# Binder design against an archaeal glutaredoxin domain

The target is a glutaredoxin domain-containing protein from an unclassified member of Candidatus Bathyarchaeota; the sequence used may represent just one domain.

Target sequence: MKVTVYSLPDCPKCDKIKEYLKKRGVEFEARWFDTEAQTGFIMMNMFGNPPILTAGSAVRPSEEMFEGYTLKEDKVEEVLGSG

Starting minibinder, 94 residues: GVSKAQEKAVREAVEELIKKGELSEEEFSVKNITEDEYKKLAQFIKRNIDTGNAPATVDKNGNIIFEKSSPAFYIALRSLKRLIERIIEFRRQQ

The predicted pose of the binder on its target:
């Protein structure tokens, strides 16, 4: 199962997800949340903001994985388990 | 839900692209933008405001104000044009 984190520069939330995945031993691809990525997500009617975590067909934006700057680890695990 | 302010901002951005010759009015005019297309374009604008890459700002009344004199506006228009091109392509596949 391929795991991808779409990120912005200077993004503490992005760093927290990547650190959590590394701690969990989950291999992931890091991609920039550039215009091409943004367009693709919008065309799929995914309107949430980065960091965006994808695992297989599961897509979760920052809004579903964070409370403020606190990572909701159970929400990350739901994405990893559904993919 | 697209607000009137978001609809106005989308129309203004599309009109600016047409005025600059970046977009063909025959392919994508303000008169034939569908509700789903408005949502996509408006969400593009909102997301760029939320992430600090705004082609526009929001005033105290909720109006979206384009900063047309700044280089950031033109970069944002070019990025918005790419989304419009994907919407045009999607229309052709329907």
């Amino acid at each position: 199962m391929k795991v991808t984190v779409y990120s912005l520069p200077d993004c503490p939330k992005c760093d927290k997800i990547k650190e959590y995945l590394k701690k969990r031993g989950v291999e992931f691809e890091a991609r920039w949340f550039d215009t091409e990525a943004q367009t693709g997500f919008i065309m799929m009617n995914m309107f949430g903001n980065p960091p965006i975590l994808t695992a297989g067909s599961a897509v979760r934006p920052s809004e579903e994985m964070f409370e403020g700057y606190t990572l909701k680890e159970d929400k990350v695990e739901e994405v990893l388990g559904s993919g | 839900g697209v607000s009137k302010a978001q609809e106005k901002a989308v129309r203004e951005a599309v009109e600016e692209l047409i005025k600059k010759g970046e977009l063909s009015e025959e392919e994508f005019s303000v008169k034939n933008i569908t509700e789903d297309e408005y949502k996509k374009l408006a969400q593009f604008i909102k997301r760029n405001i939320d992430t600090g890459n705004a082609p526009a700002t929001v005033d105290k009344n909720g109006n979206i104000i384009f900063e047309k004199s700044s280089p950031a506006f033109y970069i944002a228009l070019r990025s918005l044009k790419r989304l419009i091109e994907r919407i045009i392509e999607f229309r052709r596949q329907q």

The site centres on a target helix bearing Thr35, Glu36, Gln38, Thr39, Ile42 and Met43, bordered by loop residues Leu8, Phe33 and Asn45 through Asn49. The binder meets it with helices 2 and 3.

All structures and binding outcomes here are computed, not measured. Each candidate edits the current lead, the best binder so far, which is initially the starting design.

## Lys40→Met and Arg47→Leu

In binder helix 2, Lys40 rests against target Ile42 and Met43 and hydrogen-bonds to Asn45. Binder Arg47 contacts target Phe33, Gln38, Ile42 and Phe47 and hydrogen-bonds to the loop backbone. The predicted affinity conferred by this pair falls far below the current lead's. No reliable pose emerges. Lost hydrogen bonds may be responsible, but neither edit can be singled out.

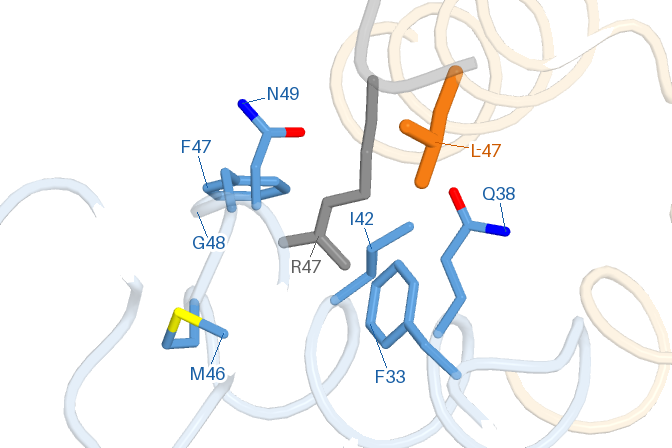
Arg47→Leu, old side chain gray and new orange, with target Phe33, Gln38, Ile42 and Met46 through Asn49 in blue. The close-ups each come from a single predicted structure, whose polar contacts are dashed; only those that persist from model to model count as bonds in the text.

## Phe90→Ile

Binder Phe90, in helix 3, lies against target Met43. The edit severely compromises predicted affinity. The pose becomes uncertain; perhaps a short, branched side chain cannot cover the methionine as a ring does.

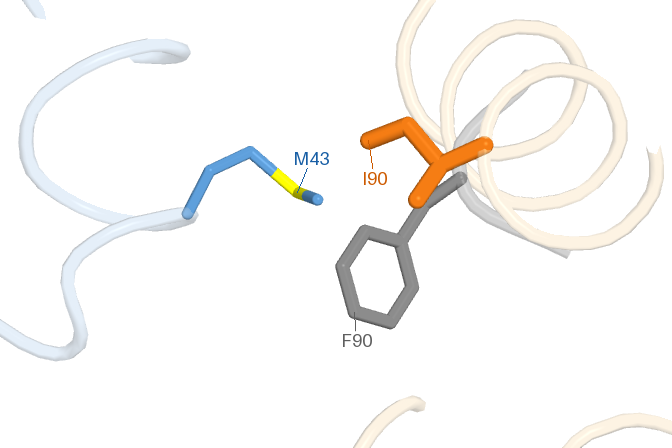
Phe90→Ile, overlaid on the earlier pose, with target Met43.

## Asp50→Lys and Leu83→Thr

Binder Asp50, in helix 2, grazes target Asn49, while Leu83, in helix 3, nestles against target Thr39, Ile42 and Met43. Modelled with the target, this variant seems a far weaker binder. Its placement is unresolved, and either the charge reversal or the loss of hydrophobic bulk could be the cause.

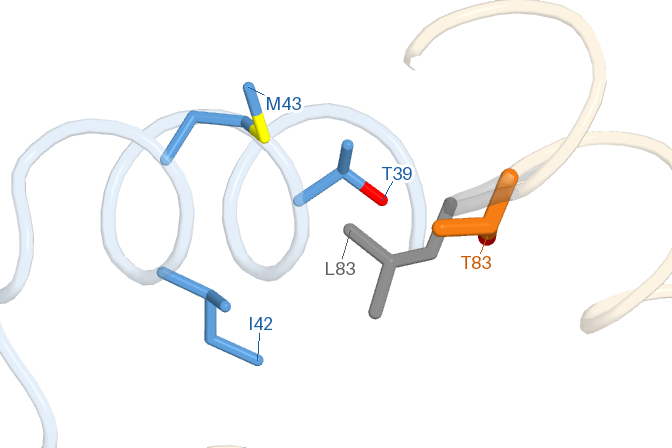
Leu83→Thr, overlaid on the earlier pose, with target Thr39, Ile42 and Met43.

## Phe44→Pro and Ser79→Asn

Binder Phe44, in helix 2, covers target Gln38 and Ile42; Ser79, in helix 3, hydrogen-bonds to target Thr35. Computed affinity trails the current lead's by a wide margin. No dependable complex results. Proline tends to disrupt helices, though the asparagine may also contribute.

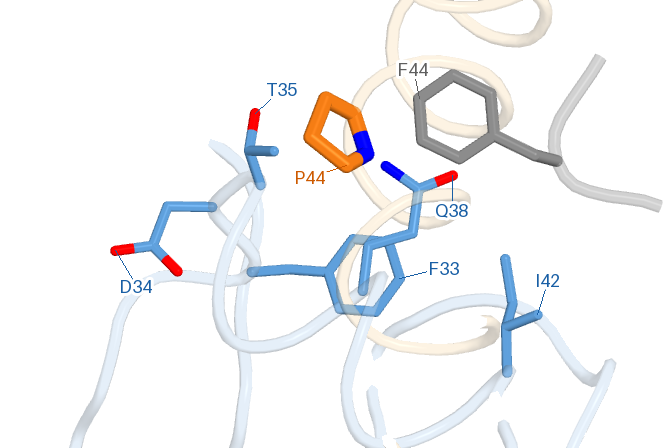
Phe44→Pro, overlaid on the earlier pose, with target Phe33, Thr35, Gln38 and Ile42.

## Asn48→Gln

Binder Asn48, in helix 2, hydrogen-bonds to target Gln38. The edit sharply reduces expected affinity. The binder cannot be placed reliably. Since glutamine keeps the amide but adds a methylene, reach may matter here.

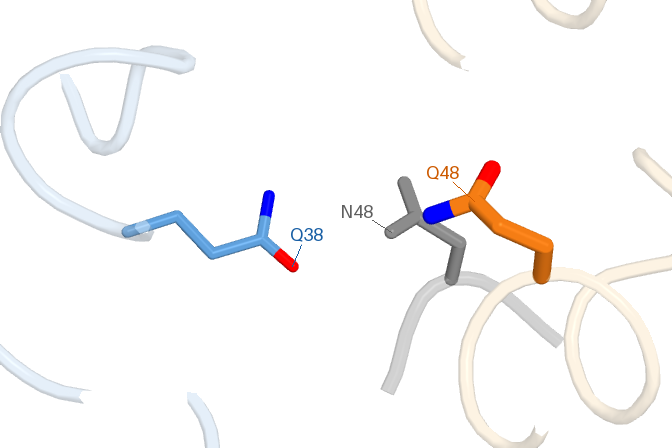
Asn48→Gln, overlaid on the earlier pose, with target Gln38.

## Lys40→Leu

Binder Lys40 spans target Ile42 and Met43 and bonds to Asn45. The modelled variant appears to bind far more weakly. There is no trustworthy pose, but lysine plausibly suits this spot by pairing a nonpolar stem with a hydrogen-bonding tip.

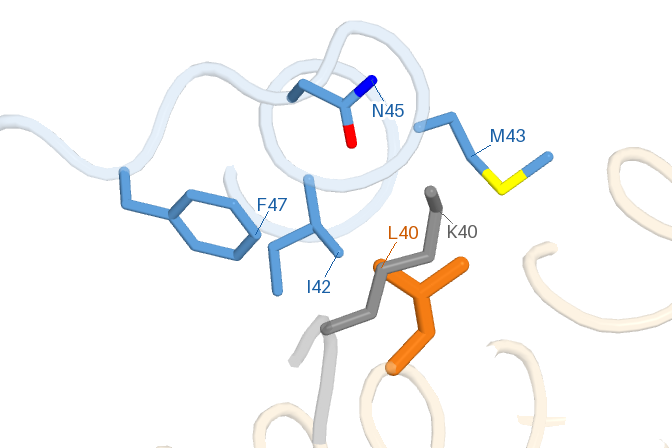
Lys40→Leu with target Ile42, Met43, Asn45 and Phe47.

## Phe44→Asn

Binder Phe44 presses on target Gln38 and Ile42. Predicted affinity with asparagine falls far short of the current lead's. The pose is again uncertain; a small polar group probably cannot replace the ring's broad hydrophobic face.

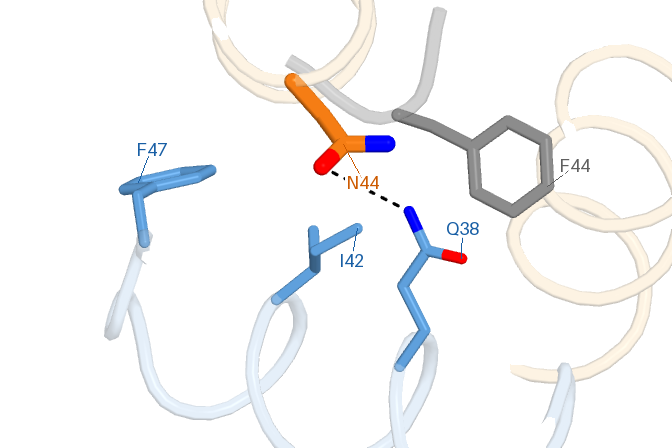
Phe44→Asn with target Gln38, Ile42 and Phe47.

## Gln43→Trp

Binder Gln43, in helix 2, touches target Phe47. The edit boosts predicted affinity, and this candidate replaces the starting design as the current lead. Tryptophan contacts target Ile42, Phe47 and Gly48 and hydrogen-bonds to the Phe47 backbone, so its large ring and NH donor probably suit the loop. Binder Arg47 gives up several contacts but bonds to target Asn49, and binder Arg86 gains a bond to the target's Glu36 backbone.

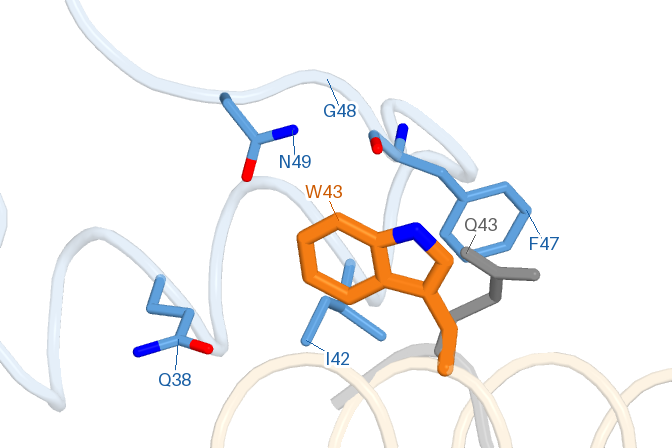
Gln43→Trp with target Gln38, Ile42, Phe47, Gly48 and Asn49.

## Arg86→Tyr

Binder Arg86, in helix 3, forms a salt bridge with target Glu36, hydrogen-bonds to its backbone and to Thr39, and lies along Thr39 and Met43. In the model, the variant seems a weaker binder. Tyrosine keeps the packing and a hydrogen bond to target Glu36, suggesting that the cost lies in losing the charge and wider bonding network.

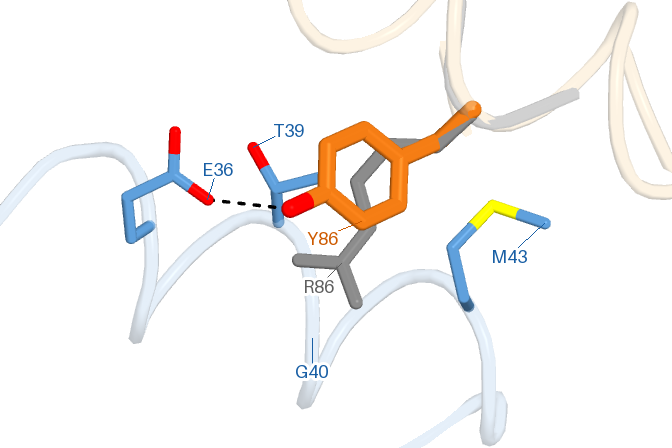
Arg86→Tyr with target Glu36, Thr39, Gly40 and Met43.

## Phe90→Tyr

Binder Phe90 contacts only target Met43. The computed affinity conferred by tyrosine roughly equals the current lead's, and the edit is not kept. The contact persists, so the ring seems to matter more than the added hydroxyl.

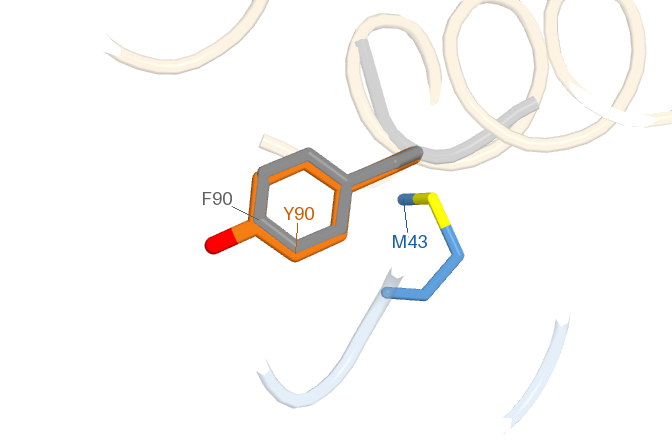
Phe90→Tyr with target Met43.

## Arg47→Tyr

Binder Arg47 now touches target Phe33 and hydrogen-bonds to Asn49. The edit raises predicted affinity and joins Trp43 in the current lead. Tyrosine sits against target Phe33 and Gln38, where a rigid ring may fit better than a flexible charged chain.

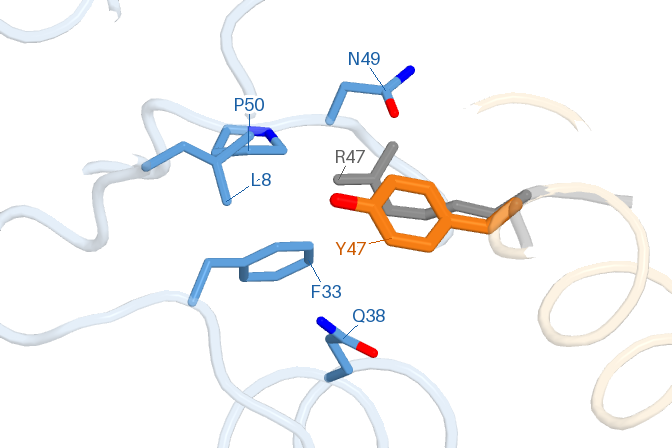
Arg47→Tyr with target Leu8, Phe33, Gln38, Asn49 and Pro50.

## Arg82→Leu

Binder Arg82, in helix 3, leans on target Thr35 and forms a salt bridge with Glu36. This variant is modelled as a weaker binder. Leucine only brushes target Thr35, and binder Trp43 and Arg86 lose hydrogen bonds to the target backbone. Length and positive charge probably both help here.

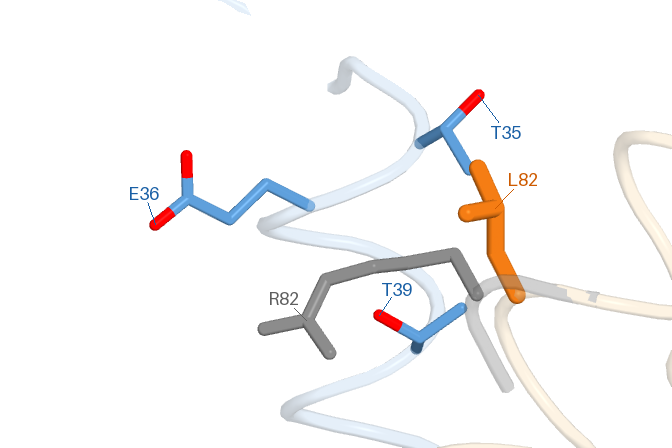
Arg82→Leu with target Thr35, Glu36 and Thr39.

## Ser79→Glu

Binder Ser79 now scarcely reaches target Thr35. Expected affinity with glutamate lags far behind the current lead's. Glutamate both touches and hydrogen-bonds to that threonine, while binder Trp43 loses its bond to the target backbone. These contacts do not explain so large a drop, though repulsion from target Glu36 is possible.

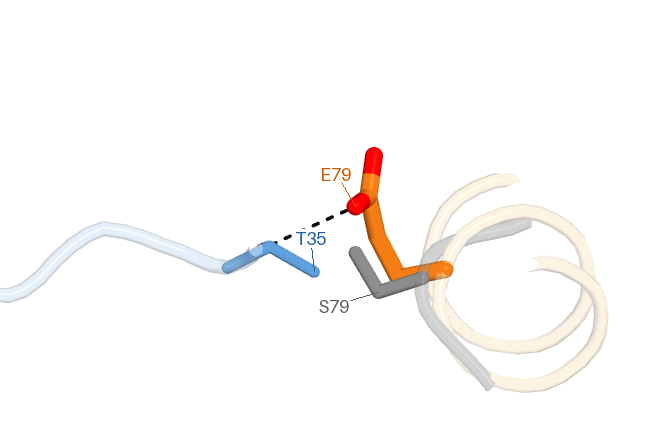
Ser79→Glu with target Thr35.

## Trp43→Gln and Thr51→Leu

Binder Trp43 contacts target Ile42, Phe47 and Gly48, with a backbone hydrogen bond; Thr51, also in helix 2, has no consistent partner. Together the edits improve predicted affinity, and both enter the current lead.

The restored glutamine touches target Ile42 and Phe47, and the leucine reaches target Leu8. Binder Phe44 adds target Thr35, and binder Tyr47 adds target Ile42 and a bond to the Phe47 backbone, although binder Arg86 loses hydrogen bonds. A wider hydrophobic patch and a resettled tyrosine may explain the gain, but neither edit is tested alone in this setting.

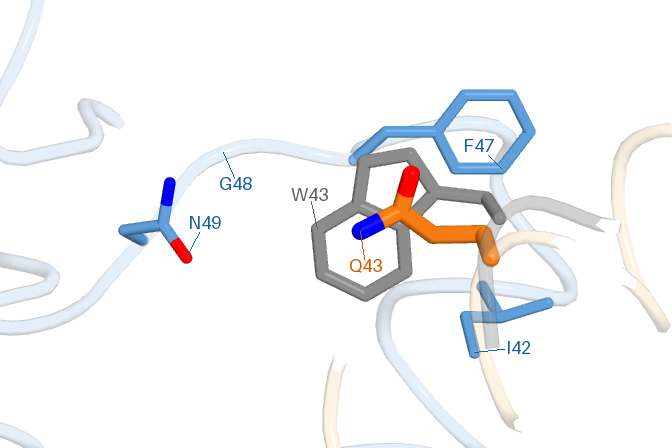
Trp43→Gln with target Ile42, Phe47, Gly48 and Asn49.

## Asn48→Leu

Binder Asn48 still hydrogen-bonds to target Gln38. The modelled variant seemingly binds less well. Leucine finds no lasting contact, although binder Phe44 picks up target Thr39. Taken with the glutamine result, this suggests a preference for a short polar side chain.

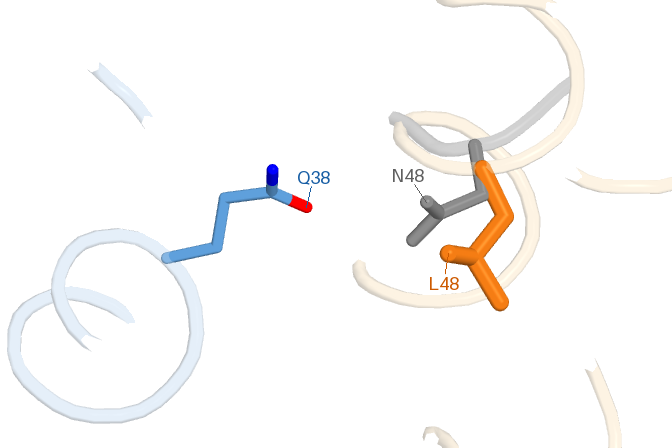
Asn48→Leu with target Gln38.

## Gln43→Met and Tyr47→Thr

Binder Gln43 touches target Ile42 and Phe47. Binder Tyr47 contacts target Phe33, Gln38, Ile42 and Gly48 and hydrogen-bonds to the Phe47 and Gly48 backbone. The pair's predicted affinity trails the current lead's. Methionine retains only target Phe47, while threonine touches target Phe33 and bonds to Asn49. Binder Leu51 gains target Phe33 and Pro50, apparently too little to offset the combined losses.

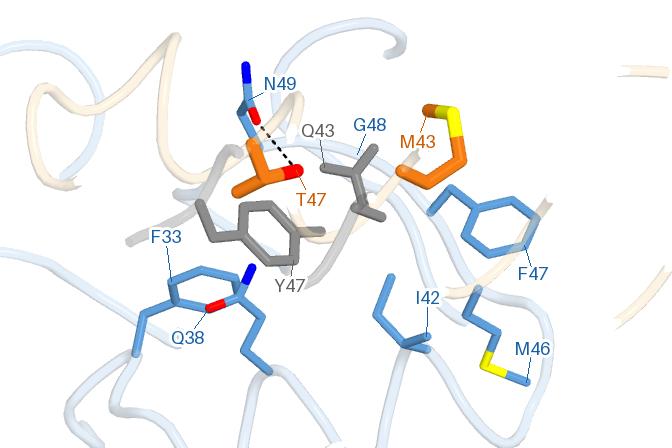
Tyr47→Thr and Gln43→Met with target Phe33, Gln38, Ile42 and Met46 through Asn49.

## Tyr47→Phe and Leu83→Phe

Binder Tyr47 lies against target Phe33, Gln38, Ile42 and Gly48 and bonds to the loop backbone; binder Leu83 meets target Thr39, Ile42 and Met43. The edits lower computed affinity. Both rings keep most or all of the packing partners, but the backbone bonds vanish, and binder Phe44 and Asn48 lose their contacts with target Gln38. The missing hydroxyl, extra bulk at position 83, or both may be responsible.

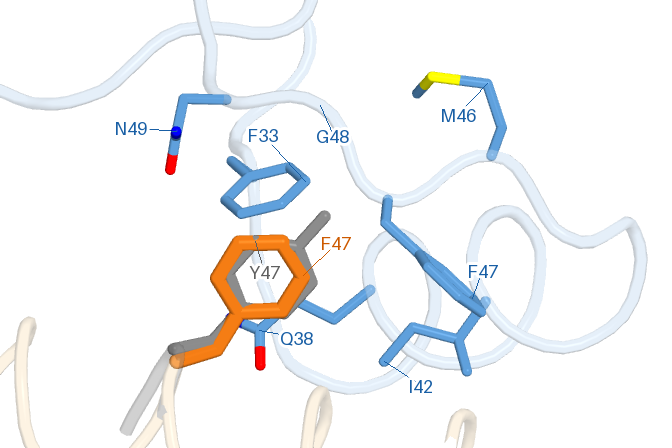
Tyr47→Phe with target Phe33, Gln38, Ile42 and Met46 through Asn49.

## What the predictions favor

The best design differs from the start by Arg47→Tyr and Thr51→Leu. It is predicted to bind far better, with a confidently modelled interface.

Final sequence: GVSKAQEKAVREAVEELIKKGELSEEEFSVKNITEDEYKKLAQFIKYNIDLGNAPATVDKNGNIIFEKSSPAFYIALRSLKRLIERIIEFRRQQ

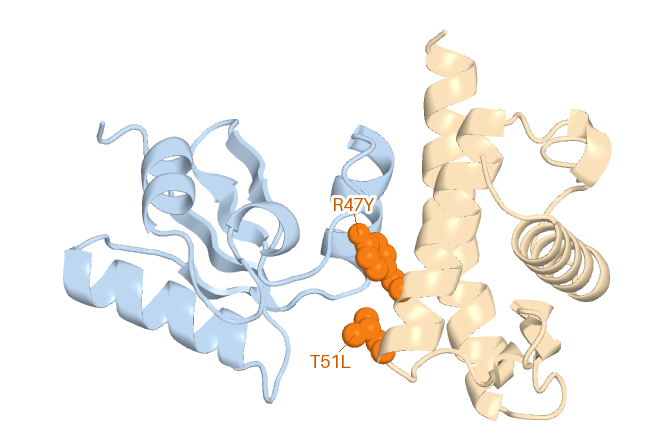
The final complex, target pale blue and binder pale orange, with side chains that differ from the start as orange spheres.

On binder helix 2, the predictions favor packing combined with well-placed hydrogen bonds. Phe44 supplies a ring over target Ile42, the long Lys40 reaches target Asn45, and the short Asn48 bonds to target Gln38. Binder Tyr47 offers both a ring and a hydroxyl for the target's loop backbone. Alongside it, binder Gln43 and Leu51 are favored as a pair, extending the interface to target Leu8.

On binder helix 3, they favor hydrophobic Leu83 and Ile87 and an aromatic ring at 90 around target Met43, with arginines at 82 and 86 near target Glu36. They argue against removing the binder's rings at 44 or 90, placing leucine at 40, 48 or 82, lengthening Asn48, giving up the charge at 86, or introducing glutamate at 79.